How does a binder grip a surface that is acidic in one place, greasy in another and positively charged nearby? This site on a gammaproteobacterial (2Fe-2S) ferredoxin combines helix-borne carboxylates, an arginine, aliphatic side chains and exposed backbone. The binder is a nanobody, and both chains are numbered sequentially. All structures and binding effects here are computed, not measured, and may be mistaken.

Target sequence: MPKPVRHVLVCSQNRPLNHPRGACAHHGAAAVAQKFSEVFQARNLWATYLLTQTACIGPCNLGPNIIVYPEGVMYNSVKPEDVEEIIDSHLIGGTPVERLLAPASVW

Starting nanobody: QVQLVESGGGLVQAGGSLRLSCAASGRTISDYTMAWFRQAPGKEREFVAAVNRYGHPLYADSVKGRFTISRDNAKNTVFLQMNSLKPEDTAVYYCAAAKRPLRYDREDSYDYWGQGTQVTVSS

Computed backbone of the complex, before any changes:
């Protein structure tokens, strides 16, 4: 199986409400993950790109959090309406979406 | 259903500049990724630049820093500003369009093509 051009990791961690570490699920991660899956299917992206749902990858209180490789950049507070821009500009185009980047103090 | 017409080609001395235009008709290009490819005699068509519907560009390494792609959705037109031209930039330049290209730098990702405009850079 060929190496994907880019790999997007979407945190979908859930935890009880008021858990000290929070959870991306409390900030709408399921809707974001679903939007990624829908676009991947509709546009046949699985042939060239990879989408993975993960447990928490750190700053769950800033969620939903997304990491894209190979660049290794993190996005915070992603909404479903941001998903297509991330796909088109970063996954396909190679240019991170700057307005969504995690601050340097976080990542 | 999308027709693309390039213009602005011509003869220019090395170090000079040209601006290519690609006028689209049939549909608005606002939801399209627009690209420029080029083909020199005896060579395969190669990727030059693309700009997605969000305005984010991608450039071939050979033209980064010298070429700028832009789009004007109100005029349904895409531009390629070519600066610091070299003889190896001599080619027919083609405009291309696709709504959902899988790869911006692959010619098989594009559905619509113009007829091309000749750019000749003399030494």
């Amino acid at each position: 199986m060929p190496k994907p051009v880019r790999h997007v990791l979407v945190c979908s961690q859930n935890r009880p409400l008021n858990h000290p570490r929070g959870a991306c699920a409390h900030h709408g991660a399921a809707a974001v993950a679903q939007k990624f899956s829908e676009v991947f299917q509709a546009r046949n992206l699985w042939a060239t790109y990879l989408l993975t749902q993960t447990a928490c990858i750190g700053p769950c209180n800033l969620g939903p959090n997304i990491i894209v490789y190979p660049e290794g950049v993190m996005y915070n507070s992603v909404k479903p309406e941001d998903v297509e821009e991330i796909i088109d500009s970063h996954l396909i185009g190679g240019t991170p979406v700057e307005r969504l980047l995690a601050p340097a103090s976080v990542w | 259903q999308v027709q693309l017409v390039e213009s602005g080609g011509g003869l220019v001395q090395a170090g000079g500049s040209l601006r290519l235009s690609c006028a689209a008709s049939g549909r608005t290009i606002s939801d399209y990724t627009m690209a420029w490819f080029r083909q020199a005699p005896g060579k395969e068509r190669e990727f030059v630049a693309a700009v997605n519907r969000y305005g984010h560009p991608l450039y071939a390494d050979s033209v980064k820093g010298r070429f700028t792609i832009s789009r004007d959705n109100a005029k349904n037109t895409v531009f390629l500003q070519m600066n610091s031209l070299k003889p190896e930039d001599t080619a027919v330049y083609y405009c291309a369009a696709a709504k959902r290209p899988l790869r911006y730098d692959r010619e098989d990702s594009y559905d619509y093509w113009g007829q091309g405009t000749q750019v000749t850079v003399s030494s």

At the start, the binder's CDR2 loop faces target Glu84, Glu85, Asp88 and Ser89, while CDR3 reaches target Val5, Arg43, Leu45, Thr48, Tyr49, Ile92 and Gly93. Every substitution is in the binder, and each mutant is compared with the parent, the best design so far.

What happens when p.Tyr54Ala in CDR2 is combined with p.Pro101Gly in CDR3?

Result: The pair is expected to hurt greatly. Binder Tyr54 lies against target Glu84, Glu85 and Asp88 and hydrogen-bonds to the Glu85 backbone, whereas Pro101 only grazes target Arg43 and Ile92. The mutant cannot be placed reliably. Losing the ring is a plausible cause, though glycine could also loosen CDR3.

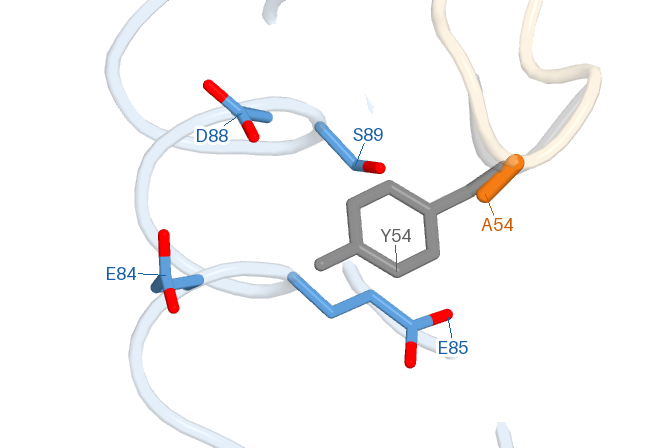
The p.Tyr54Ala substitution, overlaid on the parent's pose by target Glu84, Glu85, Asp88 and Ser89, with the old side chain gray, the new one orange and the target blue. Only one of the repeated predictions is pictured each time, with dashes for its possible hydrogen bonds; a bond that most other predictions lack is treated as absent in the text.

How does p.Asn52Ser in CDR2 fare?

Result: It is expected to hurt badly. Binder Asn52 hydrogen-bonds to target Ser89, and with serine no dependable complex emerges. Serine is also polar, but may be too short to replace the amide.

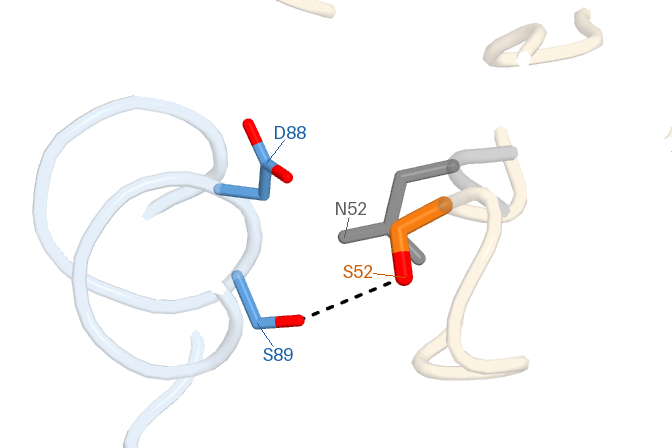
The p.Asn52Ser substitution beside target Asp88 and Ser89.

What does p.His56Phe do in the same loop?

Result: This exchange of rings is expected to hurt severely. Binder His56 rests against target Glu85 and Ser89 and hydrogen-bonds to the latter. The mutant's placement is uncertain, but phenylalanine cannot make that bond, and its nonpolar bulk probably suits these polar neighbours poorly.

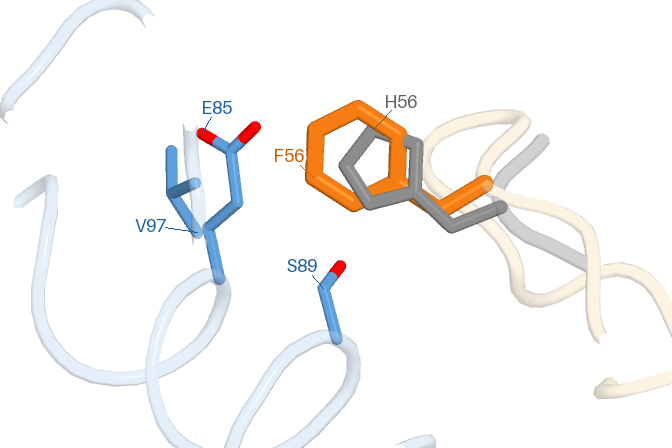
The p.His56Phe substitution with target Glu85, Ser89 and Val97.

And p.Pro57Arg, one position further along CDR2?

Result: Arginine is expected to hurt. Binder Pro57 only brushes target Thr95, and the mutant has no trustworthy bound arrangement, so the contacts do not explain the loss.

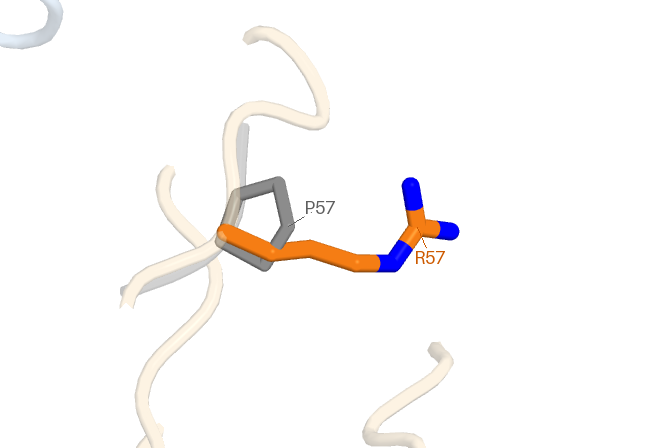
The p.Pro57Arg substitution, with no target residue near enough to draw.

What follows from p.Leu58Val in CDR2?

Result: Little change is expected, and the starting design remains the parent. Leucine skims target Gly93, while valine sits against it more fully. Closer nonpolar contact with this glycine apparently adds little.

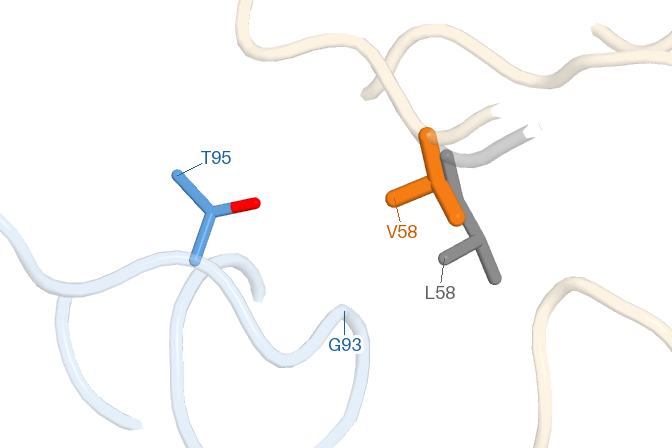
The p.Leu58Val substitution near target Gly93 and Thr95.

How do p.Leu58Ser in CDR2 and p.Leu102Ile in CDR3 perform together?

Result: They are expected to help, and both enter the parent. Binder Ser58 hydrogen-bonds to the backbone of target Gly93, which leucine's side chain cannot do. Binder Ile102 keeps the packing against target Leu45 and the backbone hydrogen bond to Tyr49, but gives up contact with Thr48. Binder Pro101 also gains a backbone hydrogen bond to target Arg43. The new bonds may explain the gain, though neither substitution can be credited alone.

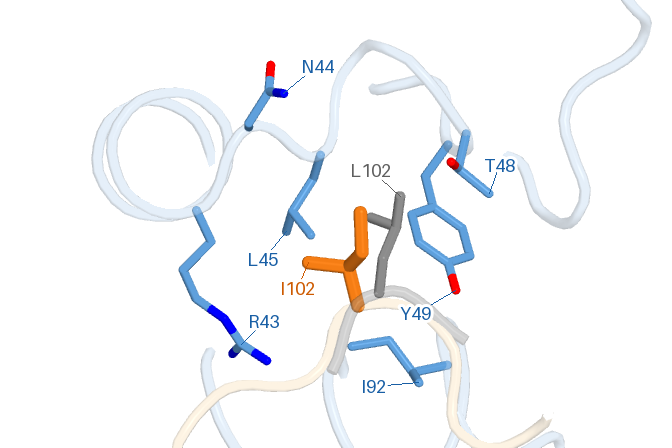
The p.Leu102Ile substitution among target Arg43, Leu45, Thr48 and Tyr49.

What is the effect of p.Arg53Asn in CDR2 with p.Ile102Thr in CDR3?

Result: The combination is expected to hurt. Binder Arg53 forms salt bridges with target Glu84 and Asp88, whereas asparagine finds no lasting partner. Binder Thr102 preserves the contacts with target Leu45 and Tyr49, but the bond from binder Pro101 to target Arg43 disappears. Lost charge pairing probably contributes, although the two substitutions cannot be separated here.

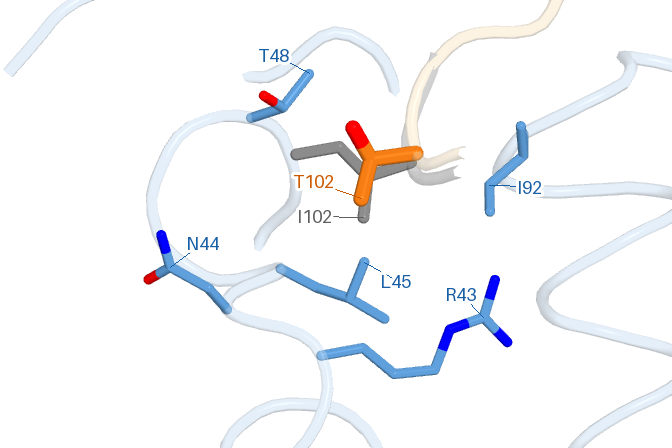
The p.Ile102Thr substitution with target Arg43, Leu45, Thr48 and Ile92.

What does p.Tyr54Leu do on its own?

Result: Leucine is expected to hurt a great deal, and the mutant has no reliable binding geometry. Tyrosine spreads a flat ring over target Glu84, Glu85 and Asp88 and bonds to the Glu85 backbone. A branched hydrocarbon seemingly cannot stand in for that shape and polar tip.

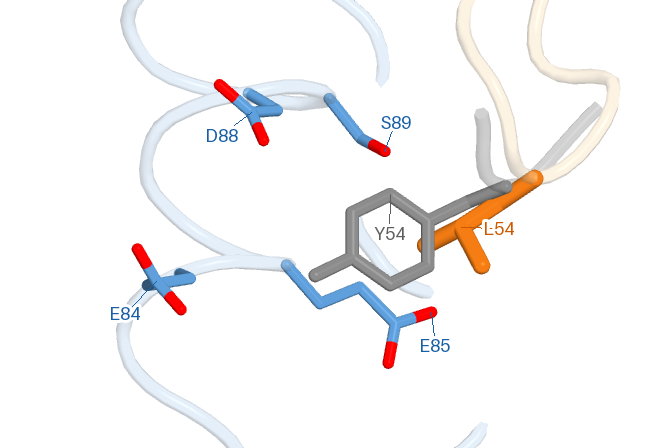
The p.Tyr54Leu substitution facing target Glu84, Glu85, Asp88 and Ser89.

How does the design respond to p.Tyr104Arg in CDR3?

Result: The substitution is expected to hurt. Binder Tyr104 hydrogen-bonds to the backbone of target Asp88 and covers Ile92 and Gly93. Arginine touches target Gly93 and bonds to its backbone, but leaves Ile92. Giving up that nonpolar contact may be the cost.

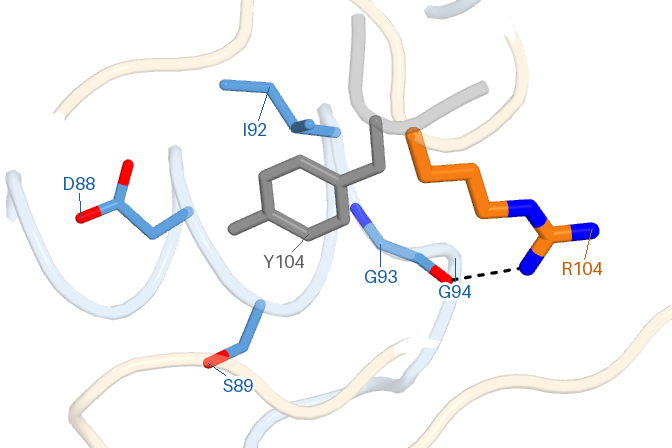
The p.Tyr104Arg substitution near target Asp88, Ile92 and Gly93.

What if p.Tyr54Gly accompanies the reversion p.Ser58Leu?

Result: Together they are expected to hurt heavily, and no convincing complex is modelled. Glycine removes the ring from the target's acidic helix, while leucine removes the hydroxyl available to target Gly93. Given the effect of p.Tyr54Leu alone, losing the ring could account for much of this.

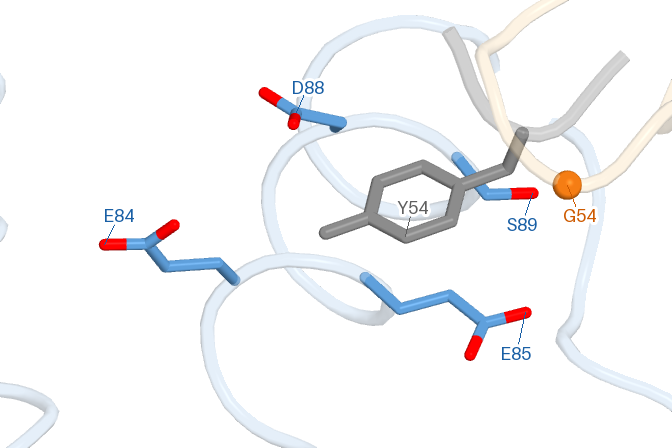
The p.Tyr54Gly substitution beside target Glu84, Glu85, Asp88 and Ser89.

What comes of pairing p.Tyr54Leu with p.Ile102Leu?

Result: This mutant is expected to hurt binding sharply, and its position on the target is unresolved. In the parent, Tyr54 covers the acidic helix and Ile102 meets target Leu45 and Tyr49. Since p.Tyr54Leu is already very costly alone, the pair says little about position 102, except that restoring leucine brings no rescue.

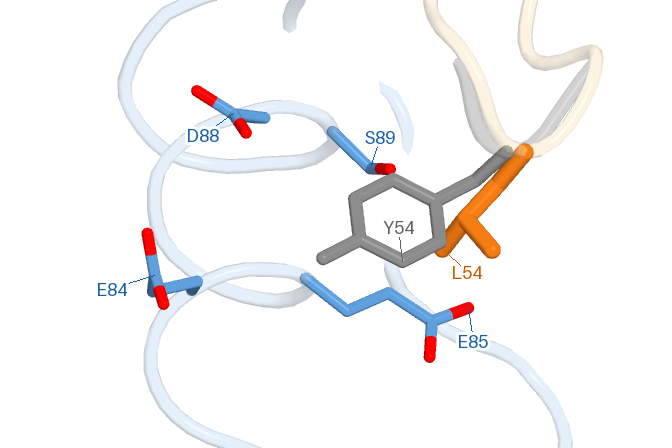
The p.Tyr54Leu substitution, overlaid on the parent's pose by target Glu84, Glu85, Asp88 and Ser89.

Where does p.Tyr104Leu lead?

Result: Leucine here is expected to help, and it is carried forward. It loses tyrosine's bond to the target Asp88 backbone and the contact with Gly93, yet still presses against Ile92. Binder Ile102 also gains packing against target Thr48. Set beside the arginine mutant, this suggests that nonpolar contact with target Ile92 matters more here than a hydrogen bond, and that a smaller side chain may let CDR3 settle better.

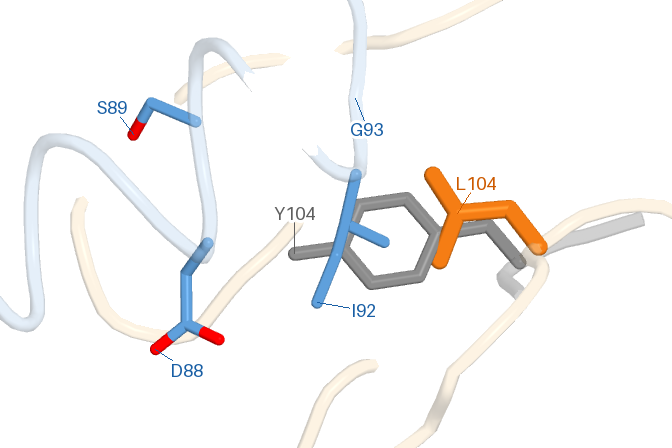
The p.Tyr104Leu substitution with target Asp88, Ser89, Ile92 and Gly93.

What does p.His56Ser change in CDR2?

Result: It is expected to help, and serine joins the parent. Histidine's packing against target Glu85 and Ser89 and its bond to Ser89 give way to faint contact with target Ser89 and Thr95. Those losses do not explain a gain. Perhaps a small polar residue leaves the loop more room to fit.

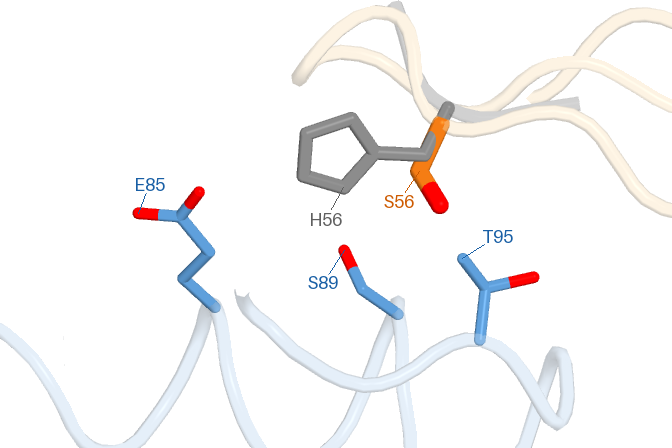
The p.His56Ser substitution near target Glu85, Ser89 and Thr95.

With Ser56 now in the binder, how does p.Asn52Ser fare?

Result: Once again it is expected to hurt greatly. Binder Ser52 scarcely reaches target Ser89, so asparagine's hydrogen bond is lost. Binder Ser56 picks up a bond to the same target serine without making up the difference, which suggests that the bond's geometry matters.

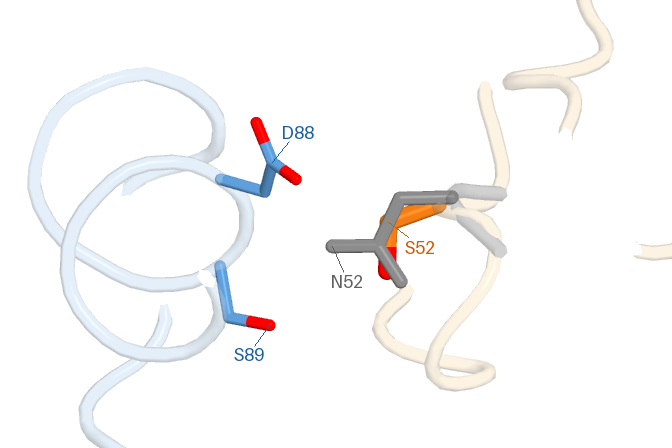
The p.Asn52Ser substitution next to target Asp88 and Ser89.

What happens with p.Pro57Thr in CDR2 and p.Arg103Leu in CDR3?

Result: The pair is expected neither to help nor to hurt appreciably, and is not kept. In the current parent, Pro57 makes a backbone hydrogen bond to target Thr95, which threonine preserves. Binder Arg103 lies against target Val5 and Thr48, and leucine retains only Thr48. Both positions seem tolerant, unless opposing effects cancel.

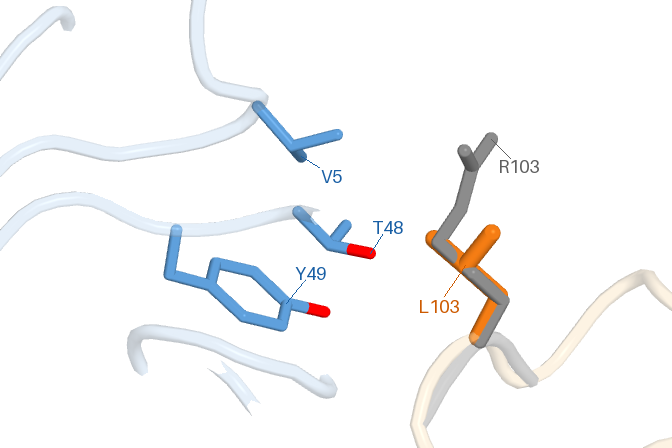
The p.Arg103Leu substitution beside target Val5, Thr48 and Tyr49.

How does p.Ser56Gly combine with p.Ile102Leu?

Result: The two are expected to hurt severely, leaving no credible bound model. Binder Ser56 has only marginal target contact, while Ile102 fits against target Leu45 and Thr48 and bonds through its backbone to Tyr49. Glycine may make CDR2 too flexible, or leucine's different branching may disturb CDR3, and this mutant cannot distinguish the two.

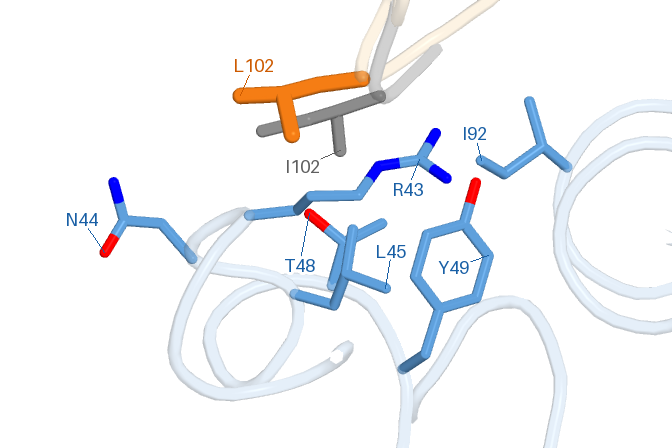
The p.Ile102Leu substitution, overlaid on the parent's pose among target Arg43, Leu45, Thr48 and Tyr49.

What is the consequence of p.Arg53Gly?

Result: Glycine is expected to hurt badly. The salt bridges to target Glu84 and Asp88 vanish, and no stable contact replaces them. Binder Tyr54 also loses its packing against target Glu84, as does binder Ile102 against target Thr48. Although the binder's arginine sits near the like charge of target Arg43, its pairing with the acids appears to outweigh any repulsion, consistent with the earlier asparagine mutant.

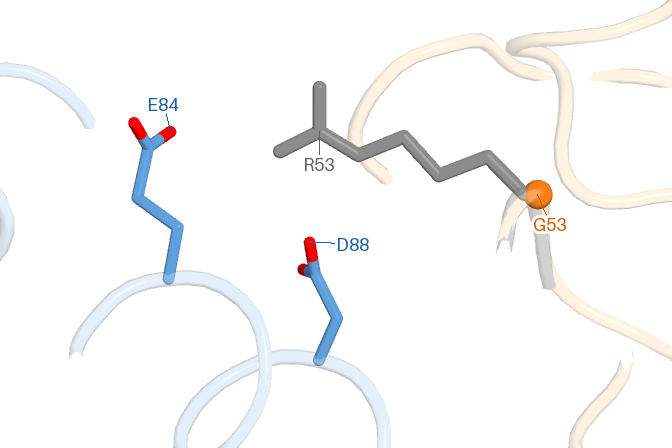
The p.Arg53Gly substitution facing target Glu84 and Asp88.

What about p.Arg100Gly in CDR3?

Result: It is expected to hurt a great deal. Binder Arg100 lies against target Arg43 despite their shared charge, and without it the binding mode becomes uncertain. Arginines can stack, so that packing may be worth more than the repulsion costs. Glycine could also unsettle the loop.

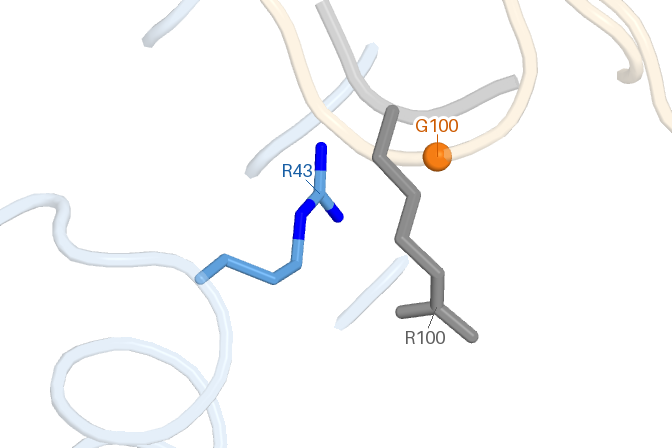
The p.Arg100Gly substitution, overlaid on the parent's pose beside target Arg43.

How does the design take p.Ser56Asp?

Result: Aspartate is expected to hurt greatly, so the parent keeps serine, which lightly touches target Ser89 and Thr95. The mutant cannot be positioned with confidence. A likely reason is that it brings negative charge close to target Glu85 and the rest of the acidic helix.

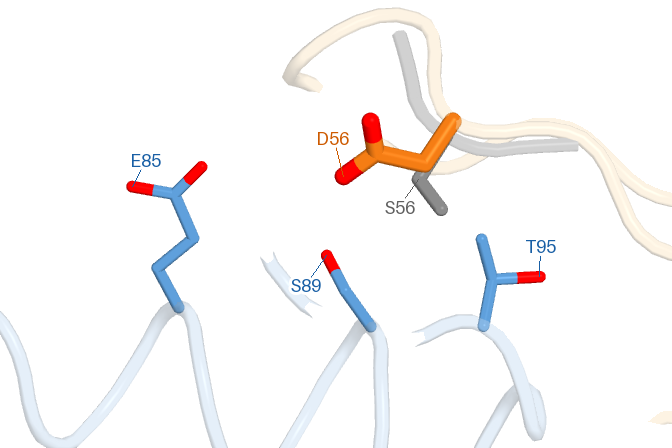
The p.Ser56Asp substitution, overlaid on the parent's pose near target Glu85, Ser89 and Thr95.

The best design overall carries p.His56Ser, p.Leu58Ser, p.Leu102Ile and p.Tyr104Leu. It is predicted to bind far better than the starting nanobody, and its interface is modelled with confidence.

Final nanobody: QVQLVESGGGLVQAGGSLRLSCAASGRTISDYTMAWFRQAPGKEREFVAAVNRYGSPSYADSVKGRFTISRDNAKNTVFLQMNSLKPEDTAVYYCAAAKRPIRLDREDSYDYWGQGTQVTVSS

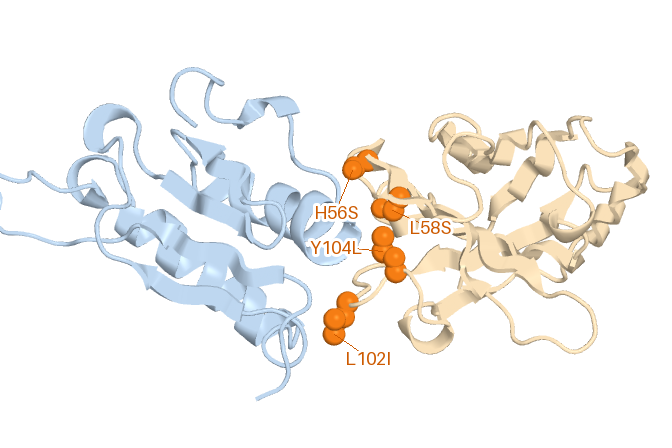
The whole final complex, with the target pale blue, the binder pale orange and side chains that differ from the start as orange spheres.

The predictions favor a binder that holds the acidic helix through CDR2: the Asn52 amide for target Ser89, the Arg53 charge for target Glu84 and Asp88, and the Tyr54 ring across target Glu84, Glu85 and Asp88. Small, neutral serine is preferred at binder position 56. Serine at binder position 58 reaches the target Gly93 backbone, though its benefit is seen only together with binder Ile102.

In CDR3, they favor keeping Arg100 against target Arg43 and using aliphatic side chains for the nonpolar patches: Ile102 on target Leu45 and Thr48, with its backbone bonded to Tyr49, and Leu104 on target Ile92. Binder positions 57 and 103 accept threonine and leucine together. The predictions argue against shortening binder Asn52, removing the Tyr54 ring, stripping Arg53 or Arg100 of its side chain, placing phenylalanine or aspartate at 56, and putting arginine at 57 or 104.